The target is DUF7835 domain-containing protein.

Target sequence: MGSDAPGGDSRRETCENCCRETPHDVTVDLLVERAADSSLARRPYRVSTCRECGAESRQAIGQT

Starting binder: SKKKAYKALAKALDIIKEKNPKQRKKAEAVKKKLEKLYKKGKFPKELAKAAINFYNAVKHEKDPIILKLLLKDIAKVIDEFN

The two are predicted to dock like this:
């Protein structure tokens, strides 16, 4: 059965928990981060979830 | 500077149109909403910070799928401030 989840995409990536390439669901999520001036800022993250084991990884999109 | 952040987000939307042509109509619609929102003064610091973060995410992104997902989030944030 294939993926039918809206708003994401499936691609094969290395899963560190499975120790091999597995299909992953990839999304972009906005995470709220507190700046030094106490204000809140939303920052886009690439979120990749292994379809085999459910392990999640998150990586900020863009340069620091 | 709010003006700099506004221009950065507008540029990000132009980049999305160029790098993912299938999203051209949506990106153009979102850009028009952004222009209206900015002209009405509805561009607070919180939106400006998000705009800079979105521009930094878009400017080096090559994957059209990630660009599509970024556009979806840009649209959602702009609608929140309208």
């Amino acid at each position: 059965m294939g993926s039918d989840a809206p708003g994401g995409d499936s691609r094969r990536e290395t899963c560190e928990n499975c120790c091999r390439e597995t299909p992953h669901d990839v999304t972009v999520d906005l995470l709220v981060e507190r700046a030094a001036d106490s204000s809140l800022a939303r920052r886009p993250y690439r979120v990749s979830t292994c379809r085999e084991c459910g392990a999640e990884s998150r990586q900020a999109i863009g340069q620091t | 500077s709010k003006k700099k952040a506004y221009k950065a987000l507008a540029k990000a939307l132009d980049i999305i149109k160029e790098k993912n042509p299938k999203q051209r109509k949506k990106a153009e619609a979102v850009k028009k909403k952004l222009e209206k929102l900015y002209k009405k003064g509805k561009f607070p610091k919180e939106l400006a910070k998000a705009a800079i973060n979105f521009y930094n995410a878009v400017k080096h992104e090559k994957d059209p799928i990630i660009l599509k997902l970024l556009l979806k989030d840009i649209a959602k944030v702009i609608d929140e401030f309208n």

Every structure and outcome described here is a computer prediction, and none has been measured.

### Step 1: N53V and F54Y

The current lead is the starting design. Both substitutions fall on the binder's helix 3. The side chain of Asn53 hydrogen-bonds to the backbone of target Arg42 and rests against target Arg43, while Phe54 packs against target Leu30 and Pro44.

The pair is predicted to destabilize the complex strongly, and the lead stays as it is. The model finds no reliable placement for the variant, so there are no new contacts to read. One likely factor is that valine's side chain cannot form the hydrogen bond asparagine made.

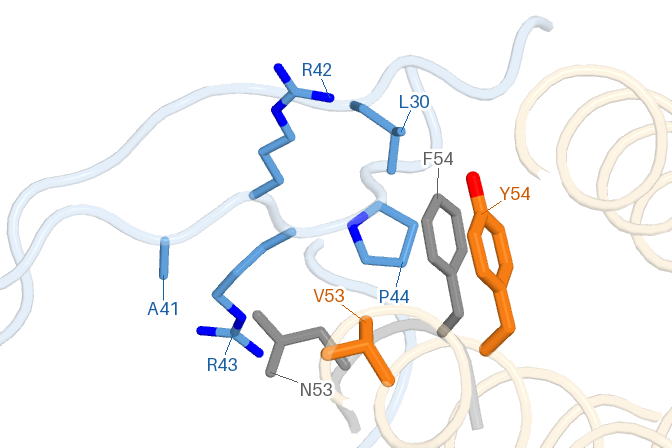
The N53V and F54Y substitutions, with the old side chains in gray, the new ones in orange and target residues Leu30, Ala41, Arg42, Arg43 and Pro44 in blue. In every panel, a dashed line is a polar contact in that particular model; a bond that most other predictions lack is treated as absent in the text.

### Step 2: A50T

Ala50, also on helix 3, only grazes target Arg42 with its small side chain.

With threonine here, predicted affinity is higher, so A50T joins the current lead. The Thr50 side chain now hydrogen-bonds to the backbone of Arg42 and packs against that residue. The likely reason is the hydroxyl group, which alanine lacks. Nearby, binder Glu46 gains a contact with target Leu40, although Phe54 loses its contact with Leu30.

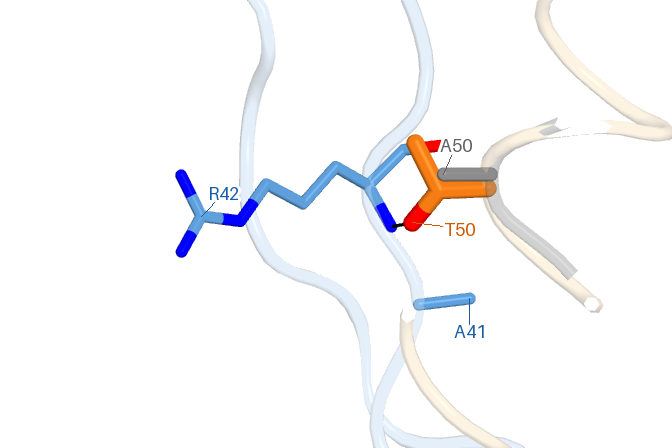
The A50T substitution beside target residues Ala41 and Arg42.

### Step 3: E46I and D63Y

Two acidic binder residues change. Glu46 on helix 3 packs against target Leu40 and forms a salt bridge with target Arg42. Asp63, in the loop before helix 4, forms a salt bridge with target Arg11.

By the model, this variant is much less likely to bind, and the lead is unchanged. Its placement is too uncertain to give contacts. Both substitutions remove a negative charge that faced an arginine, which probably costs binding, though the pair cannot be separated.

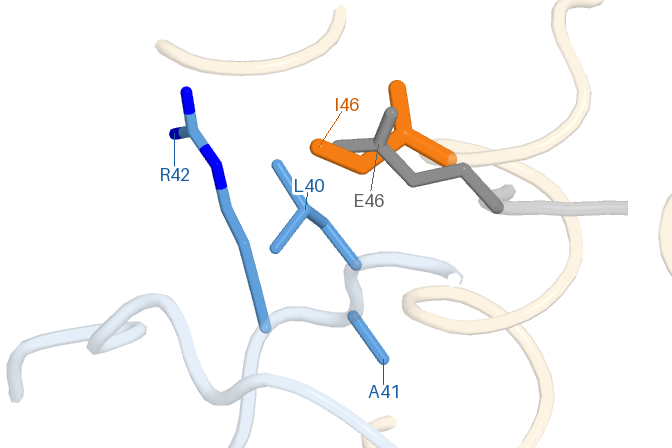
The E46I substitution near target residues Leu40, Ala41 and Arg42.

### Step 4: E46K, K49E and F81L

Glu46 holds the contacts just described. Lys49, one helical turn along, forms a salt bridge with target Asp37, hydrogen-bonds to Ser39 and packs on Ala41. Phe81, near the end of helix 4, brushes Arg42.

Predicted affinity is lower, and the lead stands. Lys46 and Leu81 make no lasting contact with the target, and Glu49 keeps only Ala41. Binder Lys45 also loses a salt bridge with Asp37. The two charge reversals probably hurt, since they set lysine near an arginine and glutamate near an aspartate.

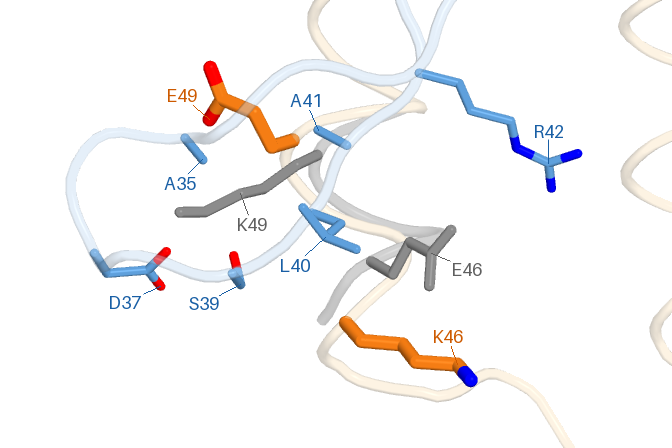
The E46K and K49E substitutions among target residues Ala35, Asp37, Ser39, Leu40, Ala41 and Arg42.

### Step 5: I66T

Ile66 sits on helix 4 and packs against target Val28 and Arg46.

Threonine at this position is predicted to destabilize the complex, so isoleucine remains in the lead. Thr66 makes only light contact with Val28, Arg46 and Ile61. Being smaller and more polar, it probably fills this partly greasy site less well.

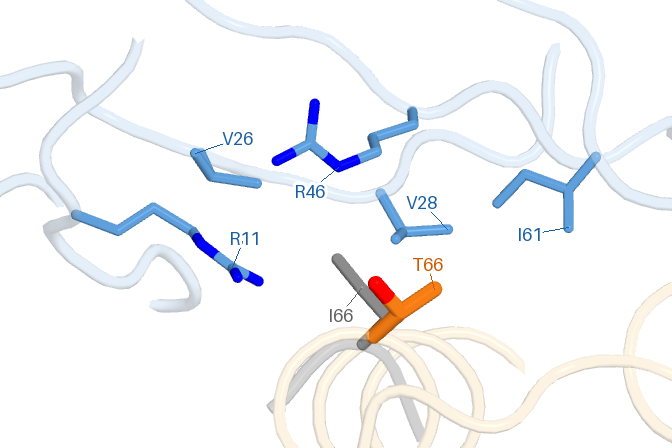
The I66T substitution near target residues Arg11, Val26, Val28, Arg46 and Ile61.

### Step 6: K45H and N53Q

Both substitutions are on helix 3. Lys45 forms a salt bridge with target Asp37 and packs on Ser39. Asn53 still hydrogen-bonds to the backbone of Arg42 and packs on Arg43.

The variant is less likely to bind, by the model, and neither substitution is kept. His45 merely skims Asp37 and Ser39, and Gln53 does the same with Arg42, Arg43 and Pro44. Glutamine has asparagine's chemistry on a longer side chain, so length may matter at 53, but the K45H change could also contribute.

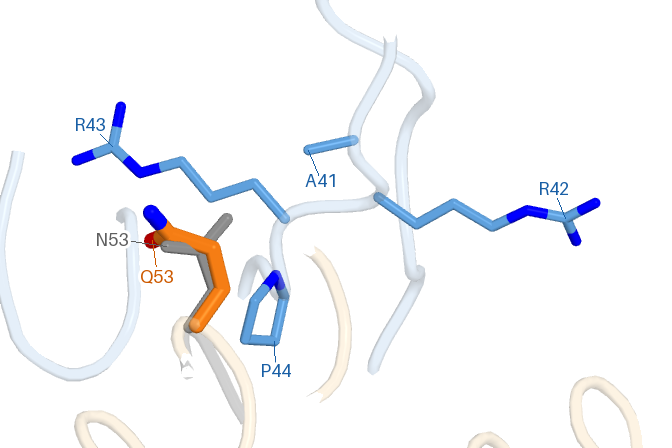
The N53Q substitution near target residues Ala41, Arg42, Arg43 and Pro44.

### Step 7: K3R and I65L

Lys3, on helix 1, has no lasting contact with the target. Ile65, at the start of helix 4, lightly touches target Arg11.

This pair is predicted to stabilize the complex, and both substitutions enter the current lead. Arg3 still touches nothing on the target, whereas Leu65 packs against Asp9 and Arg11. Leucine matches isoleucine in size but differs in shape, which may let it reach more of the surface. The contacts point to position 65, but no variant tests it alone.

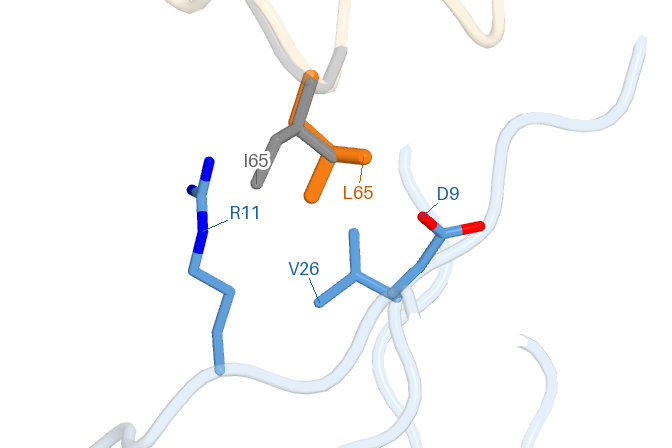
The I65L substitution near target residues Asp9, Arg11 and Val26.

### Step 8: N56L and L70Y

Asn56 on helix 3 grazes target Gly62. Leu70 on helix 4 packs against target Val28 and Pro44.

Together the two substitutions make predicted affinity much lower, and the lead does not change. Again the model gives no dependable placement. Tyrosine is bulkier and more polar than leucine, so it may not fit where Leu70 sat, but N56L could share the blame.

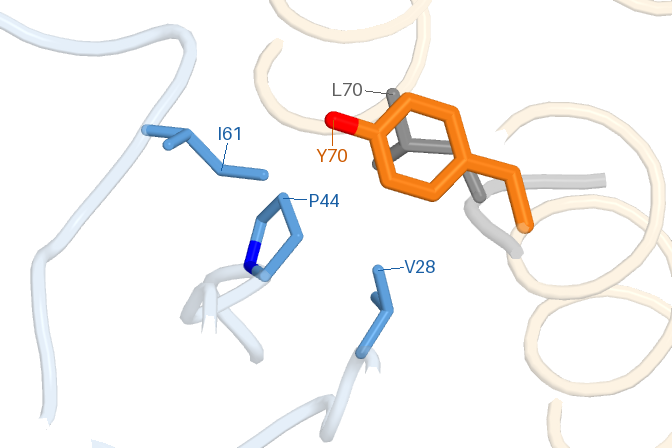
The L70Y substitution near target residues Val28, Pro44 and Ile61.

### Step 9: K49H, L69K and D73A

Lys49 packs on target Ala35 and Ala41, with a salt bridge to Asp37 and a hydrogen bond to Ser39. On helix 4, Leu69 packs on target Thr27 and Val28, and Asp73 lies against Val28 and Leu30.

The trio is more likely to bind, by the model, and all three substitutions join the lead. His49 packs on Ala35, Asp37 and Ala41 and hydrogen-bonds to Asp37. Lys69 keeps both of its neighbors, and Ala73 keeps Leu30. Binder Phe54 now packs on Leu30 and Pro44, and Asn53 adds a hydrogen bond to Arg43, while Lys45 and Glu46 lose their salt bridges. Removing Asp73's charge from beside greasy residues may help, but the three effects are not separated.

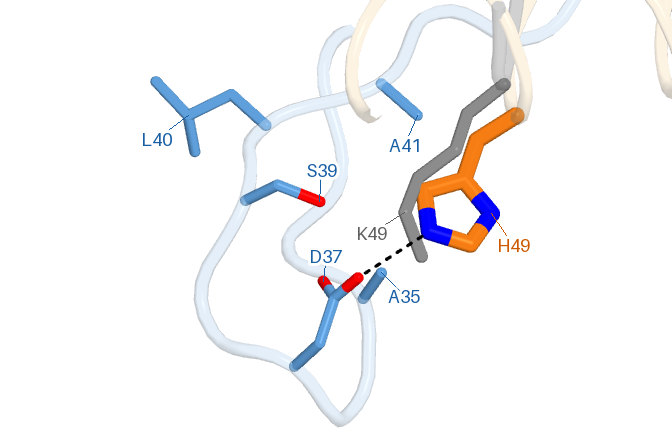
The K49H substitution near target residues Ala35, Asp37, Ser39, Leu40 and Ala41.

### Step 10: N56G and K69L

Asn56 grazes target Gly62. Lys69 packs against Thr27 and Val28.

Predicted affinity is essentially unchanged, so the lead is kept. Gly56 skims Gly62 and Gln63, while Leu69 adds Val26 to its contacts. Binder Glu46 regains its salt bridge with Arg42, and Leu70 reaches Ile61. The contacts do not explain why these additions bring no predicted benefit.

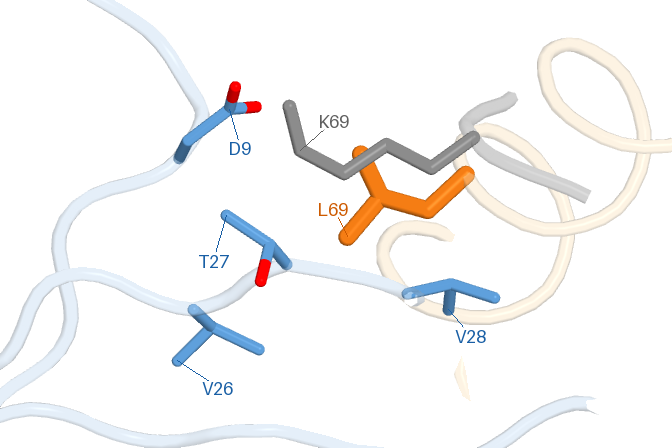
The K69L substitution near target residues Asp9, Val26, Thr27 and Val28.

### Step 11: E46F, N53D and L65H

Glu46 packs on target Ser39 and Leu40. Asn53 hydrogen-bonds to the backbone of Arg42 and to Arg43, and Leu65 packs on Gly8, Asp9 and Arg11.

The set is predicted to destabilize the complex strongly, and none of it is carried forward. Phe46 finds no steady contact. Asp53 forms a salt bridge with Arg43 and packs on Pro44, but its bond to Arg42 is gone. His65 hydrogen-bonds to the backbone of Asp9 and Val26. Binder Ile66, Leu70 and Ala73 each lose a contact. Phenylalanine's lack of charge near Arg42 may be one cause among several.

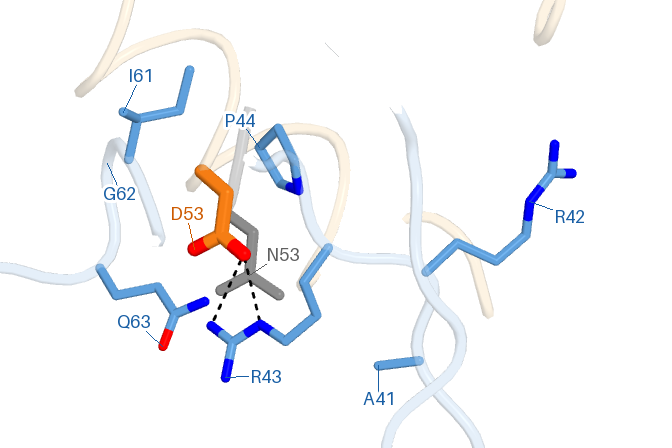
The N53D substitution near target residues Ala41, Arg42, Arg43, Pro44, Ile61, Gly62 and Gln63.

### Step 12: D63P and E80P

Asp63 forms its loop salt bridge with target Arg11. Glu80, late in helix 4, forms another with target Arg42.

By the model, the double variant is far less likely to bind, and the lead holds. No trustworthy placement emerges. Proline carries no charge, so neither salt bridge can form, which is a probable reason for the drop.

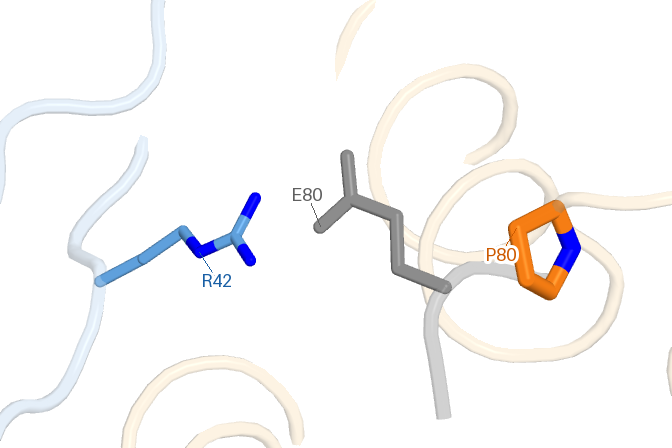
The E80P substitution, with the variant laid onto the earlier design's pose, near target residue Arg42.

### Step 13: K69L

This substitution now stands alone. Lys69 packs on target Thr27 and Val28.

Predicted affinity is lower, and lysine stays in the lead. Leu69 gains Val26, and binder Leu70 gains Ile61, yet Glu46 loses Leu40 and Asn53 loses its hydrogen bond to Arg43. Local packing does not account for the result. Lysine's positive charge may suit nearby target Asp9, though no salt bridge is seen.

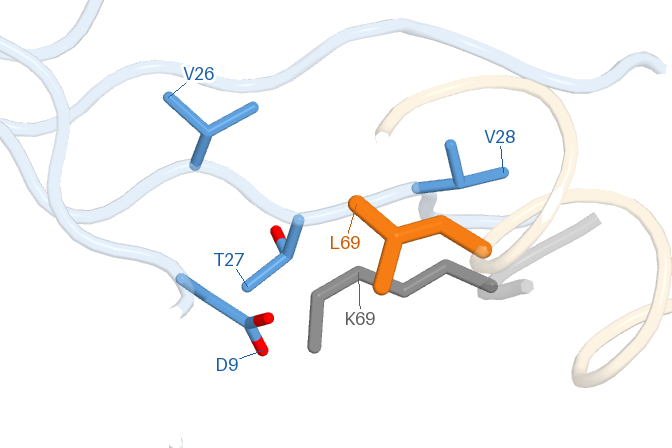
The K69L substitution, tested alone, near target residues Asp9, Val26, Thr27 and Val28.

### Step 14: F54Y and E61K

Phe54 packs against target Leu30 and Pro44. Glu61, in the loop, only brushes target Ile61.

The model sees no real difference in binding, and the lead remains. Tyr54 touches Leu30 and Pro44 more lightly, and Lys61 still brushes Ile61. Elsewhere contacts are traded: Glu46 regains its salt bridge with Arg42, while Asn53 loses its hydrogen bond to Arg43. Tyrosine keeps the aromatic ring, which may be why it is tolerated.

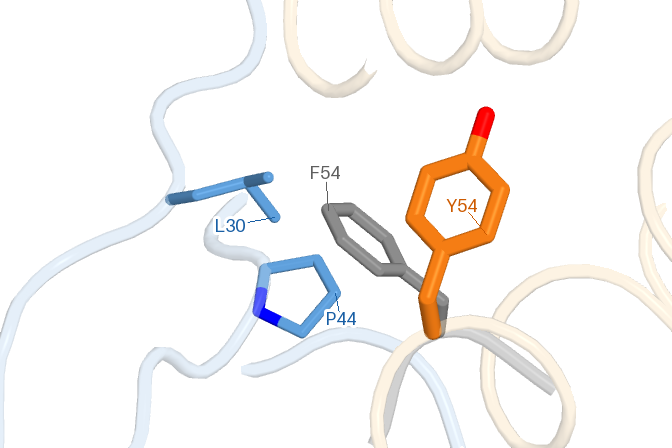
The F54Y substitution near target residues Leu30 and Pro44.

### Step 15: D63Q and F81E

Asp63 holds its salt bridge with target Arg11, and Phe81 grazes target Arg42.

This pair is predicted to destabilize the complex, so neither substitution is adopted. Gln63 just grazes Arg11, and Glu81 has no steady contact. Glutamine is polar but uncharged, so the lost salt bridge is a likely cause, with F81E as a possible contributor.

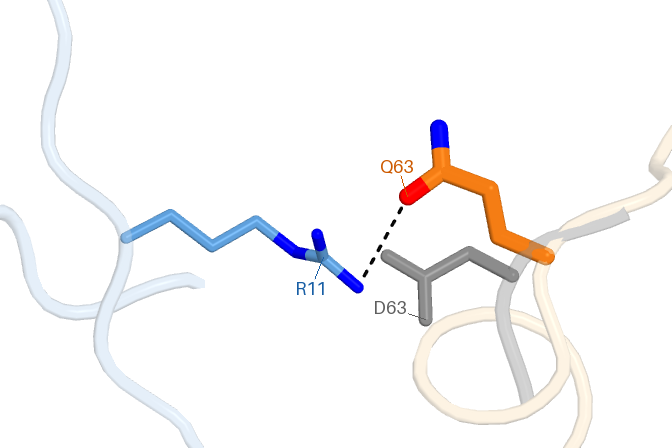
The D63Q substitution near target residue Arg11.

### Step 16: I66L

Ile66 packs against target Arg46.

Leucine here is less likely to bind, by the model, and isoleucine stays. Leu66 still packs on Arg46, and the one listed loss is Asn53's hydrogen bond to Arg43, some distance along the binder's chain. The contacts explain little; the different shape of leucine may matter.

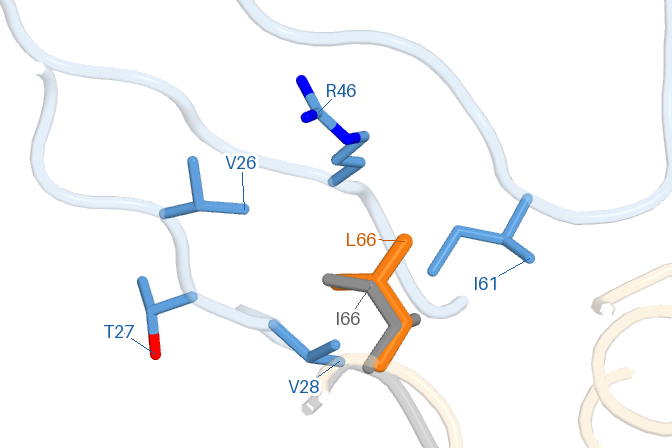
The I66L substitution near target residues Val26, Thr27, Val28, Arg46 and Ile61.

### Step 17: N53D and K69E

Asn53 hydrogen-bonds to the backbone of target Arg42 and to Arg43. Lys69 packs on Thr27 and Val28.

Predicted affinity is lower for the pair, and the lead stands. Asp53 gains a salt bridge with Arg43 but gives up the bond to Arg42. Glu69 keeps its packing but puts a negative charge close to target Asp9, a plausible source of repulsion. Phe54 also loses Leu30 and Pro44.

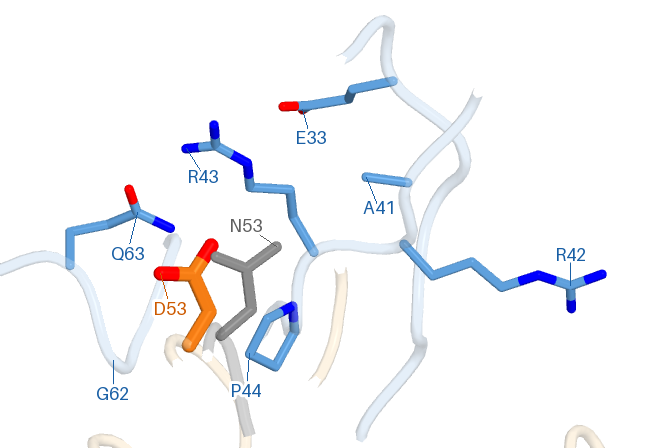
The N53D substitution near target residues Glu33, Ala41, Arg42, Arg43, Pro44, Gly62 and Gln63.

### Step 18: N53K and E61R

Asn53 makes the same hydrogen bonds as before, and Glu61 brushes target Ile61.

The variant is predicted to destabilize the complex strongly, and the lead is retained. The binder shifts on the target, and neither new side chain holds a contact. His49 loses Ala35 and its hydrogen bond to Asp37. Lysine's positive charge probably sits poorly near Arg42 and Arg43.

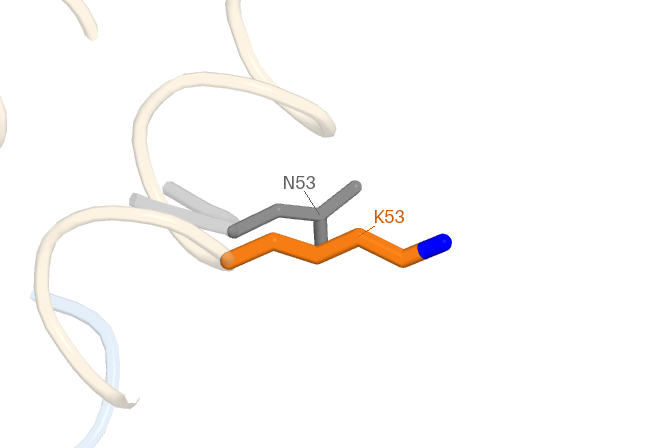
The N53K substitution, with the old binder laid onto the new pose and no target residue close enough to be drawn.

### The final design

The overall best is the lead from Step 9, carrying K3R, K49H, A50T, I65L, L69K and D73A. Its predicted affinity is much higher than that of the starting design.

Final binder: SKRKAYKALAKALDIIKEKNPKQRKKAEAVKKKLEKLYKKGKFPKELAHTAINFYNAVKHEKDPLILKKLLKAIAKVIDEFN

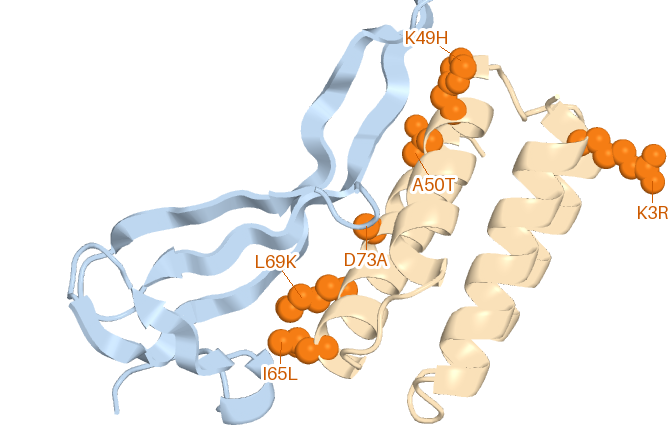
The whole final complex, with the target in pale blue, the binder in pale orange and the side chains that differ from the start as orange spheres.

### What this target wants from a binder

The predictions favor a binder whose helix 3 reads the target's strand around Arg42 with small, exact polar groups. Thr50, tested alone, is the clearest case. Asn53 also looks well suited: valine, glutamine, aspartate and lysine all came with losses, though always alongside other substitutions.

They also favor acids facing the target's arginines: Asp63 toward Arg11, and Glu46 and Glu80 toward Arg42. Every replacement tried at these positions fared worse, again in combination. Near target Asp37, histidine at 49 appears in a favorable set and glutamate in an unfavorable one.

Helix 4 and Phe54 supply the greasy contacts. Isoleucine at 66 is favored over both threonine and leucine in single tests. Leucine at 65 and 70 and alanine at 73 look suitable, with less certainty. An aromatic ring suits position 54, where tyrosine may serve about as well as phenylalanine. At 69, lysine beats leucine when tested alone, despite leucine's extra packing.

What the predictions advise against is positive charge facing Arg42 and Arg43, negative charge near Asp9 or Asp37, and the loss of acids that pair with arginines. They also caution that an added contact does not by itself mean stronger predicted binding.